Student: How does a small protein hold a surface where long, positively charged side chains sit among nonpolar ones? That is the problem at this site on the ribonuclease P protein component.

The target sequence is: MQKRHRLGSQKRISQIHRQGQSAANGLLVVRLLPNDLDHNRYCFVVGKRVGKAVVRNKVKRRLRDAVRNADTAPGWDTIFIARRGAGEADFNRLRMATQNLMRRTPLGGPGDVSSQKPAHLDGTA

The starting minibinder, 70 residues long, is: DEEEEKYYQKMKKIMVKEAKKAMKKQGITSDSPGNYIFDDGNMNFIVASVKEDGTIEYEVLLLRYDLDYQ

Modelled complex:
Amino acid sequence: MQKRHRLGSQKRISQIHRQGQSAANGLLVVRLLPNDLDHNRYCFVVGKRVGKAVVRNKVKRRLRDAVRNADTAPGWDTIFIARRGAGEADFNRLRMATQNLMRRTPLGGPGDVSSQKPAHLDGTA
Amino acid sequence: DEEEEKYYQKMKKIMVKEAKKAMKKQGITSDSPGNYIFDDGNMNFIVASVKEDGTIEYEVLLLRYDLDYQ
């Protein structure tokens, strides 16, 4: 994935987590906010509960590939977060889950959007 | 690693309890299949997965402990 499409600022990543729209399916969570750019930026998070480092790196590569090969609307900063089952999914299942989730967000254009503003838990800091 | 698992289970218990309260407030029931995301404002998320058969499964994502940002 080209460097211009990388989302690396910790401040921005934190903002997306606090304020971004979100959607989930069985394999992934996605959080996104609009940017003021002519292109999209991405961050991919694969936690240790997904698997060992080799598995986590494989999942990251597959997610980047799925996103790179998807038709997307520009102007979004997006964080993809692998759920526990992503480490055991085969490539086609992970690719389809990635692209199907993107279609439910503004990344898929104005059509079938089902993403939501974040719901914060009461009584948590 | 034992401490991490203990912390995970403690956080999961807290976040499941709070997610159930938020789901009730939003009218999300076993008749509402889908994946619902709630966060604690501290980089942790819980996903409530309402299955087609009405069972509800919870997954906690502790991003401050599990982060491997690109």
């Amino acid at each position: 994935m080209q460097k211009r499409h990388r989302l690396g600022s910790q401040k921005r990543i934190s903002q997306i987590h606090r304020q971004g729209q979100s959607a989930a399916n069985g394999l992934l969570v996605v959080r996104l906010l609009p940017n003021d750019l002519d292109h999209n930026r991405y961050c991919f998070v694969v936690g240790k509960r997904v698997g060992k480092a080799v598995v986590r790196n494989k999942v990251k590569r597959r997610l980047r590939d799925a996103v790179r090969n998807a038709d997307t609307a520009p102007g979004w900063d997006t964080i993809f977060i692998a759920r526990r089952g992503a480490g055991e999914a085969d490539f086609n299942r992970l690719r389809m889950a990635t692209q199907n989730l993107m279609r439910r967000t503004p990344l898929g254009g104005p059509g079938d959007v089902s993403s939501q503003k974040p719901a914060h838990l009461d009584g948590t800091a | 690693d034992e401490e991490e698992e203990k912390y995970y289970q403690k956080m999961k218990k807290i976040m499941v309890k709070e997610a159930k309260k938020a789901m009730k407030k939003q009218g999300i029931t076993s008749d509402s299949p889908g994946n619902y995301i709630f966060d604690d404002g501290n980089m942790n998320f819980i996903v409530a997965s309402v299955k087609e058969d009405g069972t509800i499964e919870y997954e906690v994502l502790l991003l401050r402990y599990d982060l491997d940002y690109q």

Tutor: Charged groups need partners when they give up water, while nonpolar groups need a close fit. Every structure and binding outcome here is a computational estimate, not a measurement.

Student: The first round puts isoleucine in place of binder Glu59, a strand residue that forms a salt bridge with target Arg83 and a hydrogen bond to the backbone of Arg84. How does that change affinity?

Tutor: It is predicted to lower it sharply. No reliable bound arrangement emerges, plausibly because isoleucine can supply neither polar interaction. The starting sequence remains our working design until a mutation improves on it.

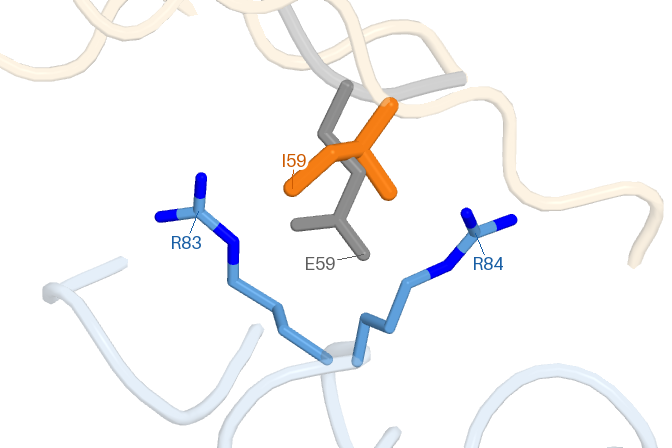
Isoleucine in place of Glu59 near target Arg83 and Arg84, with the old side chain gray, the new one orange and target residues blue. These views use one predicted model apiece and draw its polar contacts as dashes; the description keeps to bonds found in a majority of the models.

Student: Binder Val47, on the second strand, rests against target Arg83. What would you expect from tryptophan in its place?

Tutor: Much weaker predicted binding. The binder cannot be placed with confidence, and I suspect the large indole does not fit where valine sits.

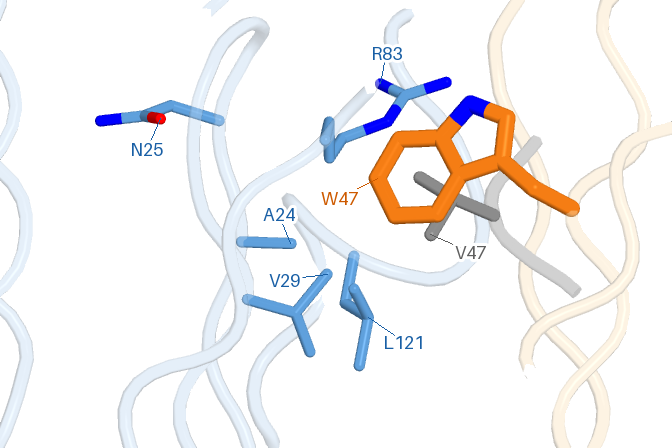
Tryptophan in place of Val47, with target Ala24, Val29 and Arg83.

Student: On the binder's first strand, Ile37 lies along target Ser22, Ala23 and Ala24. Could tyrosine in its place give a tighter hold?

Tutor: No, the modelled hold is far looser. Tyrosine keeps target Ser22, reaches Val29 and hydrogen-bonds to Arg31, but leaves both alanines. Elsewhere, some contacts with Ala119 and Leu121 in the target's tail disappear, so the new bond probably comes at the cost of overall fit.

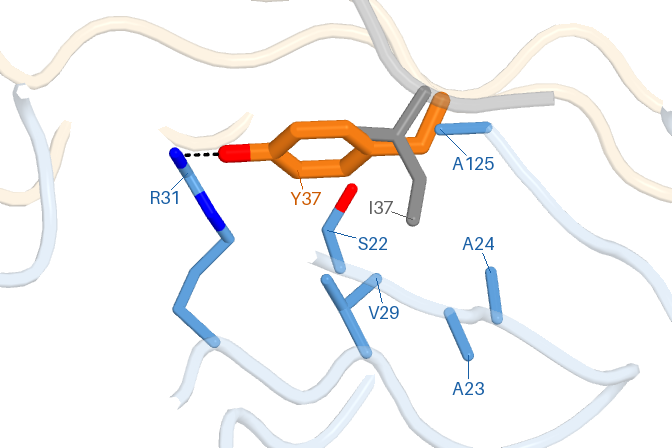
Tyrosine in place of Ile37, with target Ser22, Ala23, Ala24, Val29 and Arg31.

Student: Binder Ser49, on the second strand, hydrogen-bonds to target Arg83. How does tryptophan in its place affect affinity?

Tutor: Predicted affinity falls steeply. The binder adopts a different pose, with tryptophan against target Ala24 and Val29. That packing apparently cannot substitute for a small polar partner to the arginine.

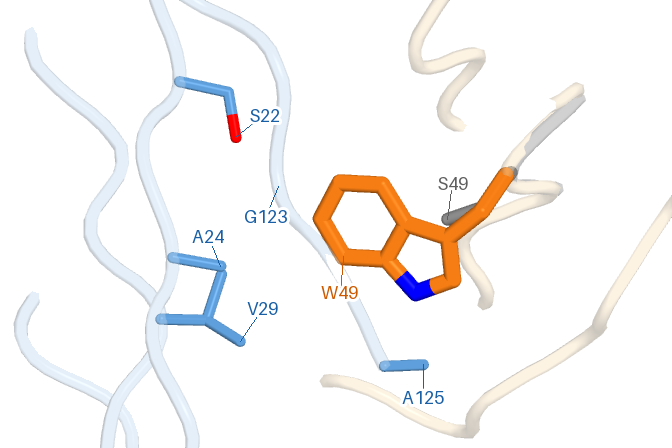
Tryptophan in place of Ser49 near target Ala24 and Val29, with the old binder laid onto the new pose.

Student: Tell me what to expect from methionine in place of Asp40, a binder loop residue touching target Thr124.

Tutor: Little change in predicted binding, so aspartate stays. Methionine finds no steady partner, and the binder shifts, losing some tail contacts while its Leu61 meets target Val29. Those changes may roughly cancel.

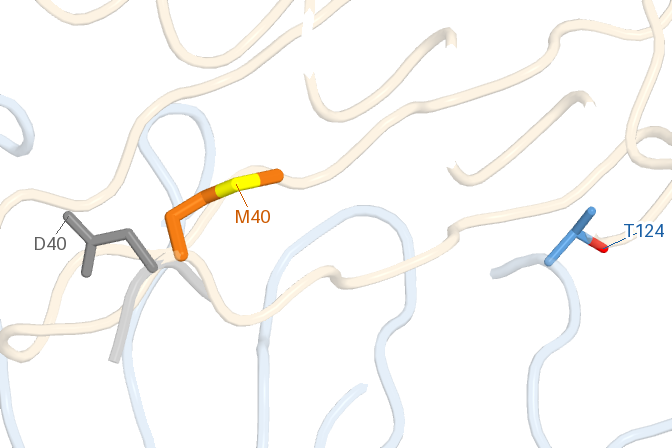
Methionine in place of Asp40, with target Thr124.

Student: Next door, binder Gly41 only grazes target His120. Could aspartate in its place tighten the hold?

Tutor: No, a looser hold is predicted. Aspartate makes no lasting contact, and the shifted binder's Ile37 leaves target Ser22 and Ala23, despite new packing elsewhere. The loop may accommodate an extra negative charge poorly beside its own Asp39 and Asp40.

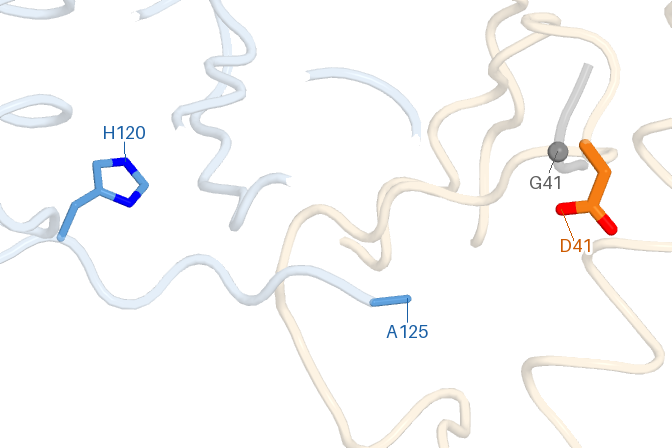
Aspartate in place of Gly41, with target His120 and Ala125.

Student: Binder Phe45, on the second strand, sits against target His17 and Ile81. What does arginine in its place do to affinity?

Tutor: It greatly lowers the computed affinity, leaving no dependable pose. The likely reason is that a well-packed ring gives way to a positive charge facing an already positive target.

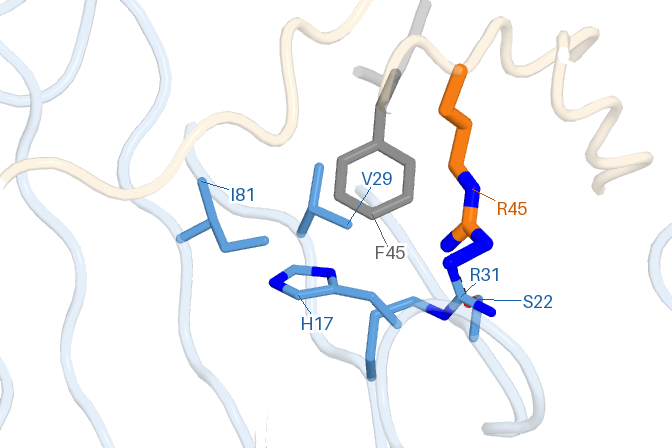
Arginine in place of Phe45, with target His17, Val29, Arg31 and Ile81.

Student: In the binder's first helix, Tyr8 leans on target Arg49. What should phenylalanine in its place do, if anything?

Tutor: It is predicted to strengthen binding, and it enters the working design. The ring still meets target Arg49, but the pose shifts. Binder Glu59 gains a salt bridge to target Arg84, and binder Leu61 and Leu62 reach target Val29 and Val45 respectively, while binder Glu18 and Ile37 lose contacts. The local contacts do not explain why removing a hydroxyl helps.

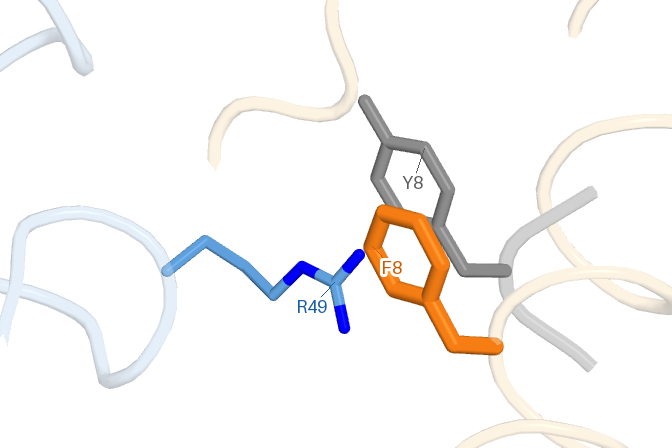
Phenylalanine in place of Tyr8, with target Arg49.

Student: The binder's terminal Gln70 now touches target Val45 and hydrogen-bonds to Lys60. Could aspartate in its place grip more tightly?

Tutor: No, the predicted grip loosens. Aspartate merely brushes target Phe44 and Arg64, and as the binder moves, its Phe45 leaves target His17. A complementary charge presumably helps only if it can reach a partner.

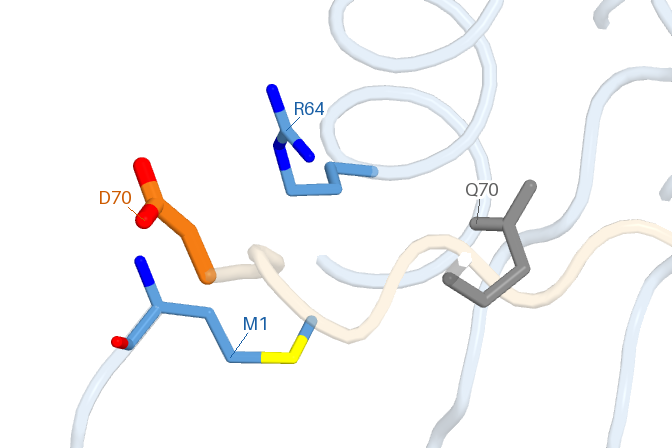
Aspartate in place of Gln70 near target Met1 and Arg64, with the old binder laid onto the new pose.

Student: Binder Leu62, on the third strand, nestles against target Val45 and Ile81. How does affinity respond to tryptophan in its place?

Tutor: The prediction is a large drop. Tryptophan keeps both partners and adds target His17, while the salt bridge to target Arg84 goes. Its bulk may strain the fit, though the contacts hardly explain so large a loss.

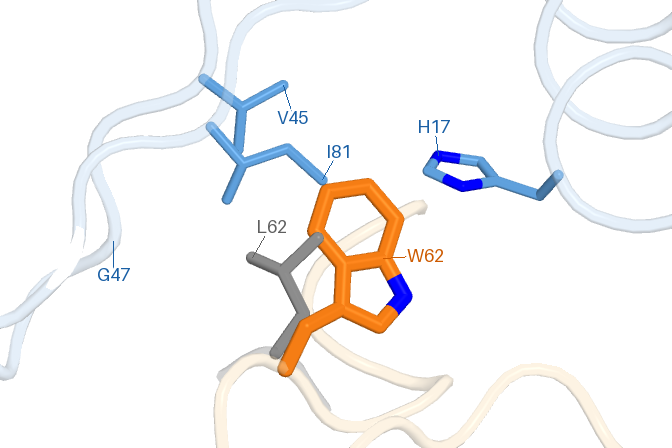
Tryptophan in place of Leu62, with target His17, Val45 and Ile81.

Student: Tyr69, in the binder's second helix, now only skims target Lys48. What do you expect from tryptophan in its place?

Tutor: I expect weaker binding. The new ring reaches target Gln10, Ile13 and His17, but the binder shifts too, perhaps into a poorer overall fit. More contacts need not mean a better interface.

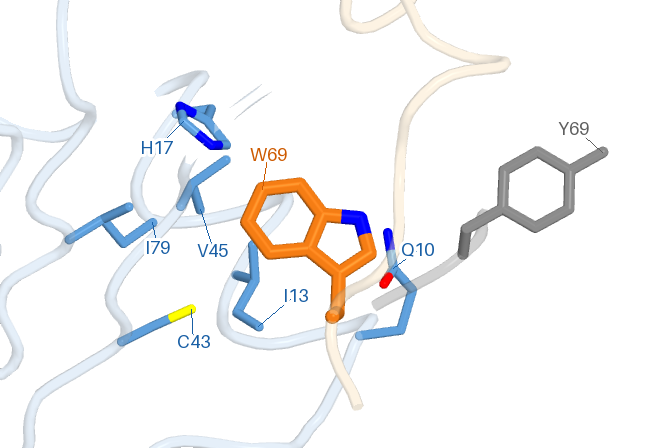
Tryptophan in place of Tyr69 near target Gln10, Ile13 and His17, with the old binder laid onto the new pose.

Student: Binder Val47 still rests on target Arg83. Could methionine in its place make the hold tighter?

Tutor: No, it is computed to be much looser. Methionine touches target Val29 as well as Arg83, but binder Asn35 and Ser49 lose their hydrogen bonds to that arginine. Together with the tryptophan round at this position, this suggests that larger side chains disrupt the arginine's surroundings.

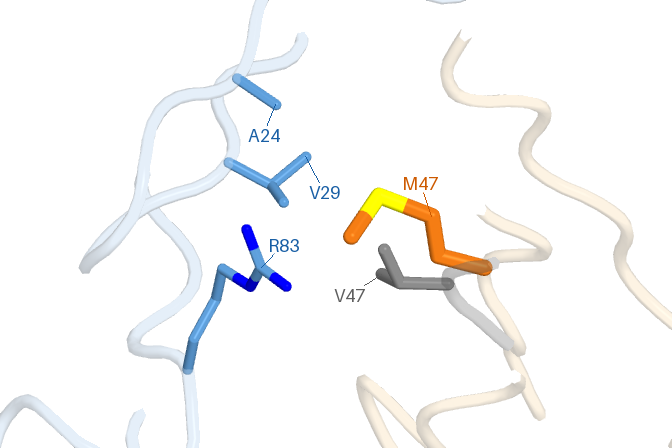
Methionine in place of Val47, with target Ala24, Val29 and Arg83.

Student: Binder Gly34, on the first strand, has no steady target contact. How does tryptophan in its place change affinity?

Tutor: Modelled affinity is far lower. Tryptophan finds target Leu121, and binder Asn35 pairs with the tail's backbone, but binder Glu59 loses contacts with target Arg83 and Arg84. The binder seems to trade a valuable anchor for a lesser one.

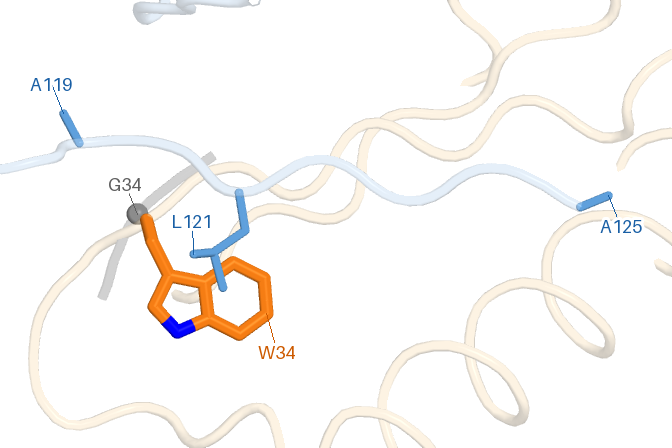
Tryptophan in place of Gly34, with target Ala119, Leu121 and Ala125.

Student: Its neighbour, binder Asn35, touches target Ala24 and Asn25 and hydrogen-bonds to Arg83. What would aspartate in its place do to binding?

Tutor: The prediction is stronger binding, so Asp35 joins Phe8 in the working design. The packing remains, and the hydrogen bond becomes a salt bridge. Adding charge with almost no change in shape probably suits target Arg83. The pose also shifts, bringing binder Met15 and Glu18 onto target Leu121 and giving up the bridge to target Arg84.

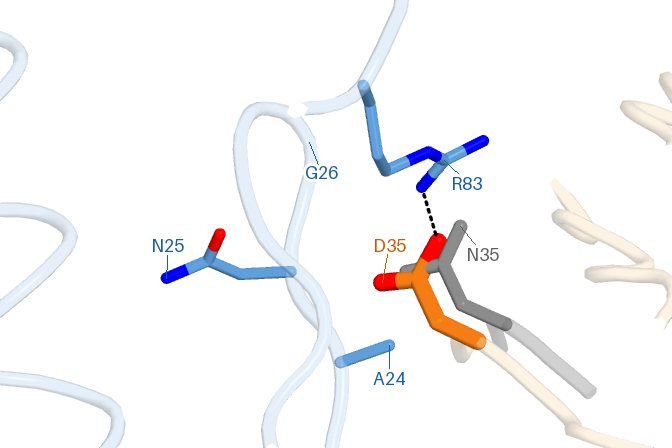
Aspartate in place of Asn35, with target Ala24, Asn25 and Arg83.

Student: Binder Asp40 now both touches target Thr124 and makes a backbone hydrogen bond with it. Could phenylalanine in its place hold tighter?

Tutor: No, the expected hold is looser. The ring scarcely reaches target Leu121, and binder Met15 and Glu18 slip off that residue. Like methionine earlier, it seems to find no useful nonpolar pocket.

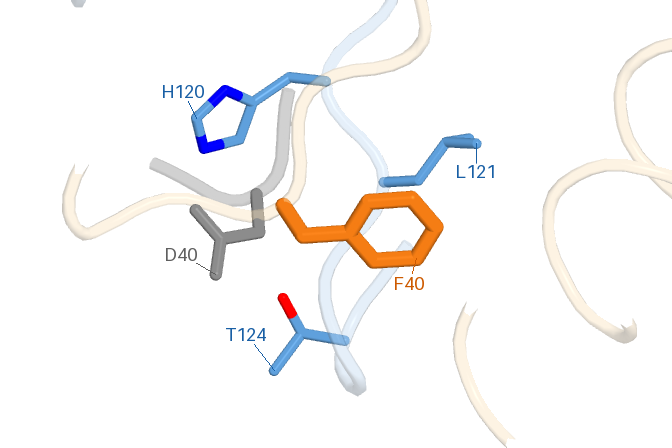
Phenylalanine in place of Asp40, with target His120, Leu121 and Thr124.

Student: Binder Leu61, on the third strand, now makes only glancing contact with target Ile81 and Ala82. How does phenylalanine in its place alter affinity?

Tutor: It raises predicted affinity, and the working design takes it on. The ring settles against target Ile81 and Arg83, probably filling space that leucine leaves open without displacing other contacts.

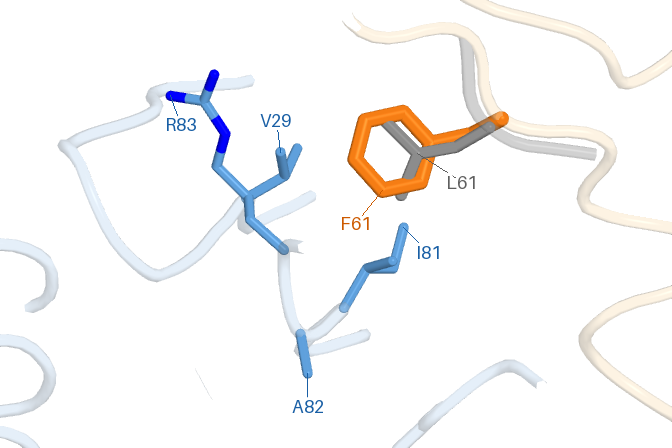
Phenylalanine in place of Leu61, with target Val29, Ile81, Ala82 and Arg83.

Student: Binder Phe8 still lies against target Arg49. What would you expect from putting tyrosine back in its place?

Tutor: About the same predicted binding, so phenylalanine stays. Either ring meets the arginine, which suggests that phenylalanine's earlier advantage depends on the surrounding sequence or pose.

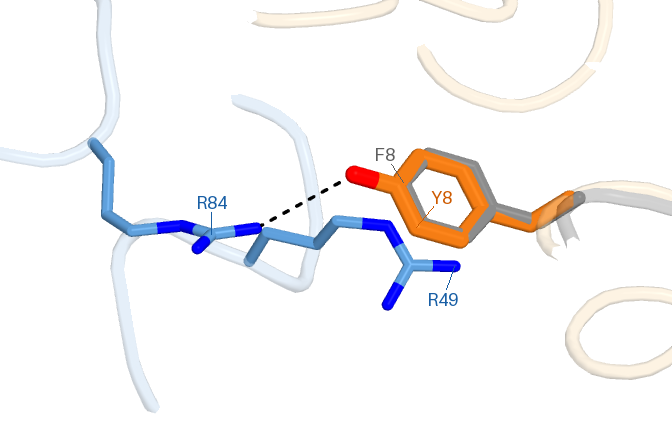
Tyrosine in place of Phe8, with target Arg49 and Arg84.

Student: Binder Gly41 is just within reach of target His120. Could serine in its place tighten the hold?

Tutor: No, the modelled hold stays similar, and glycine is kept. Serine hydrogen-bonds to target His120, but binder Asp40 loses its backbone bond to target Thr124, perhaps an even trade. A small neutral residue seems easier to accommodate here than aspartate.

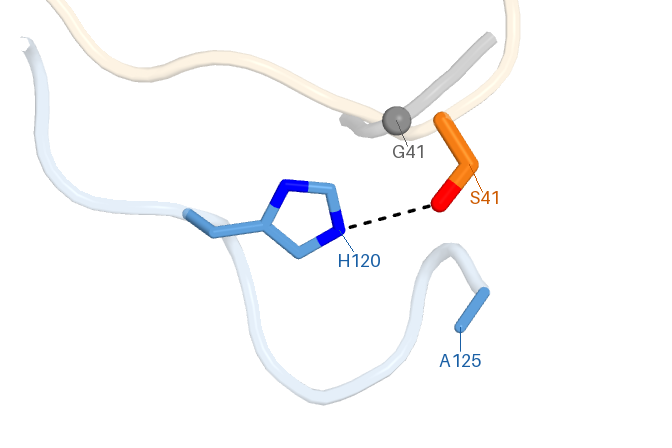
Serine in place of Gly41, with target His120 and Ala125.

Student: Which design comes out best overall?

Tutor: The one with phenylalanine in place of Tyr8, aspartate in place of Asn35 and phenylalanine in place of Leu61. It is predicted to bind far better than the start, with a confidently modelled interface.

Its sequence is: DEEEEKYFQKMKKIMVKEAKKAMKKQGITSDSPGDYIFDDGNMNFIVASVKEDGTIEYEVFLLRYDLDYQ

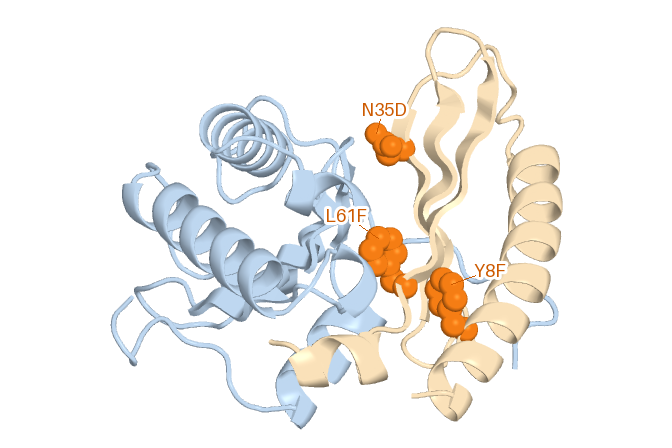
The whole final complex, with the target pale blue, the binder pale orange and side chains that differ from the start as orange spheres.

Student: So what does this target want from a binder?

Tutor: The predictions favor closely surrounding target Arg83. On the binder, that means carboxylates at 35 and 59, a small hydrogen-bonding serine at 49, compact valine at 47 and phenylalanine at 61. They also favor nonpolar packing nearby, with binder Phe45 against target His17 and Ile81, and binder Ile37 along target Ser22 to Ala24.

Either phenylalanine or tyrosine at binder position 8 serves against target Arg49 in the final design. Binder Glu4 and Glu5 pair with target Lys48 and Arg49, and binder Phe38 and Asp39 hold the target's tail, though no round tests those four.

The predictions argue against removing the partners of target Arg83, putting positive charge at binder position 45 or adding aspartate at 41 or 70. Nonpolar side chains at 40 bring no gain, and tryptophan fares worse everywhere it is tried. Extra bulk is favored where it appears to fill a gap while leaving the neighbouring contacts in place.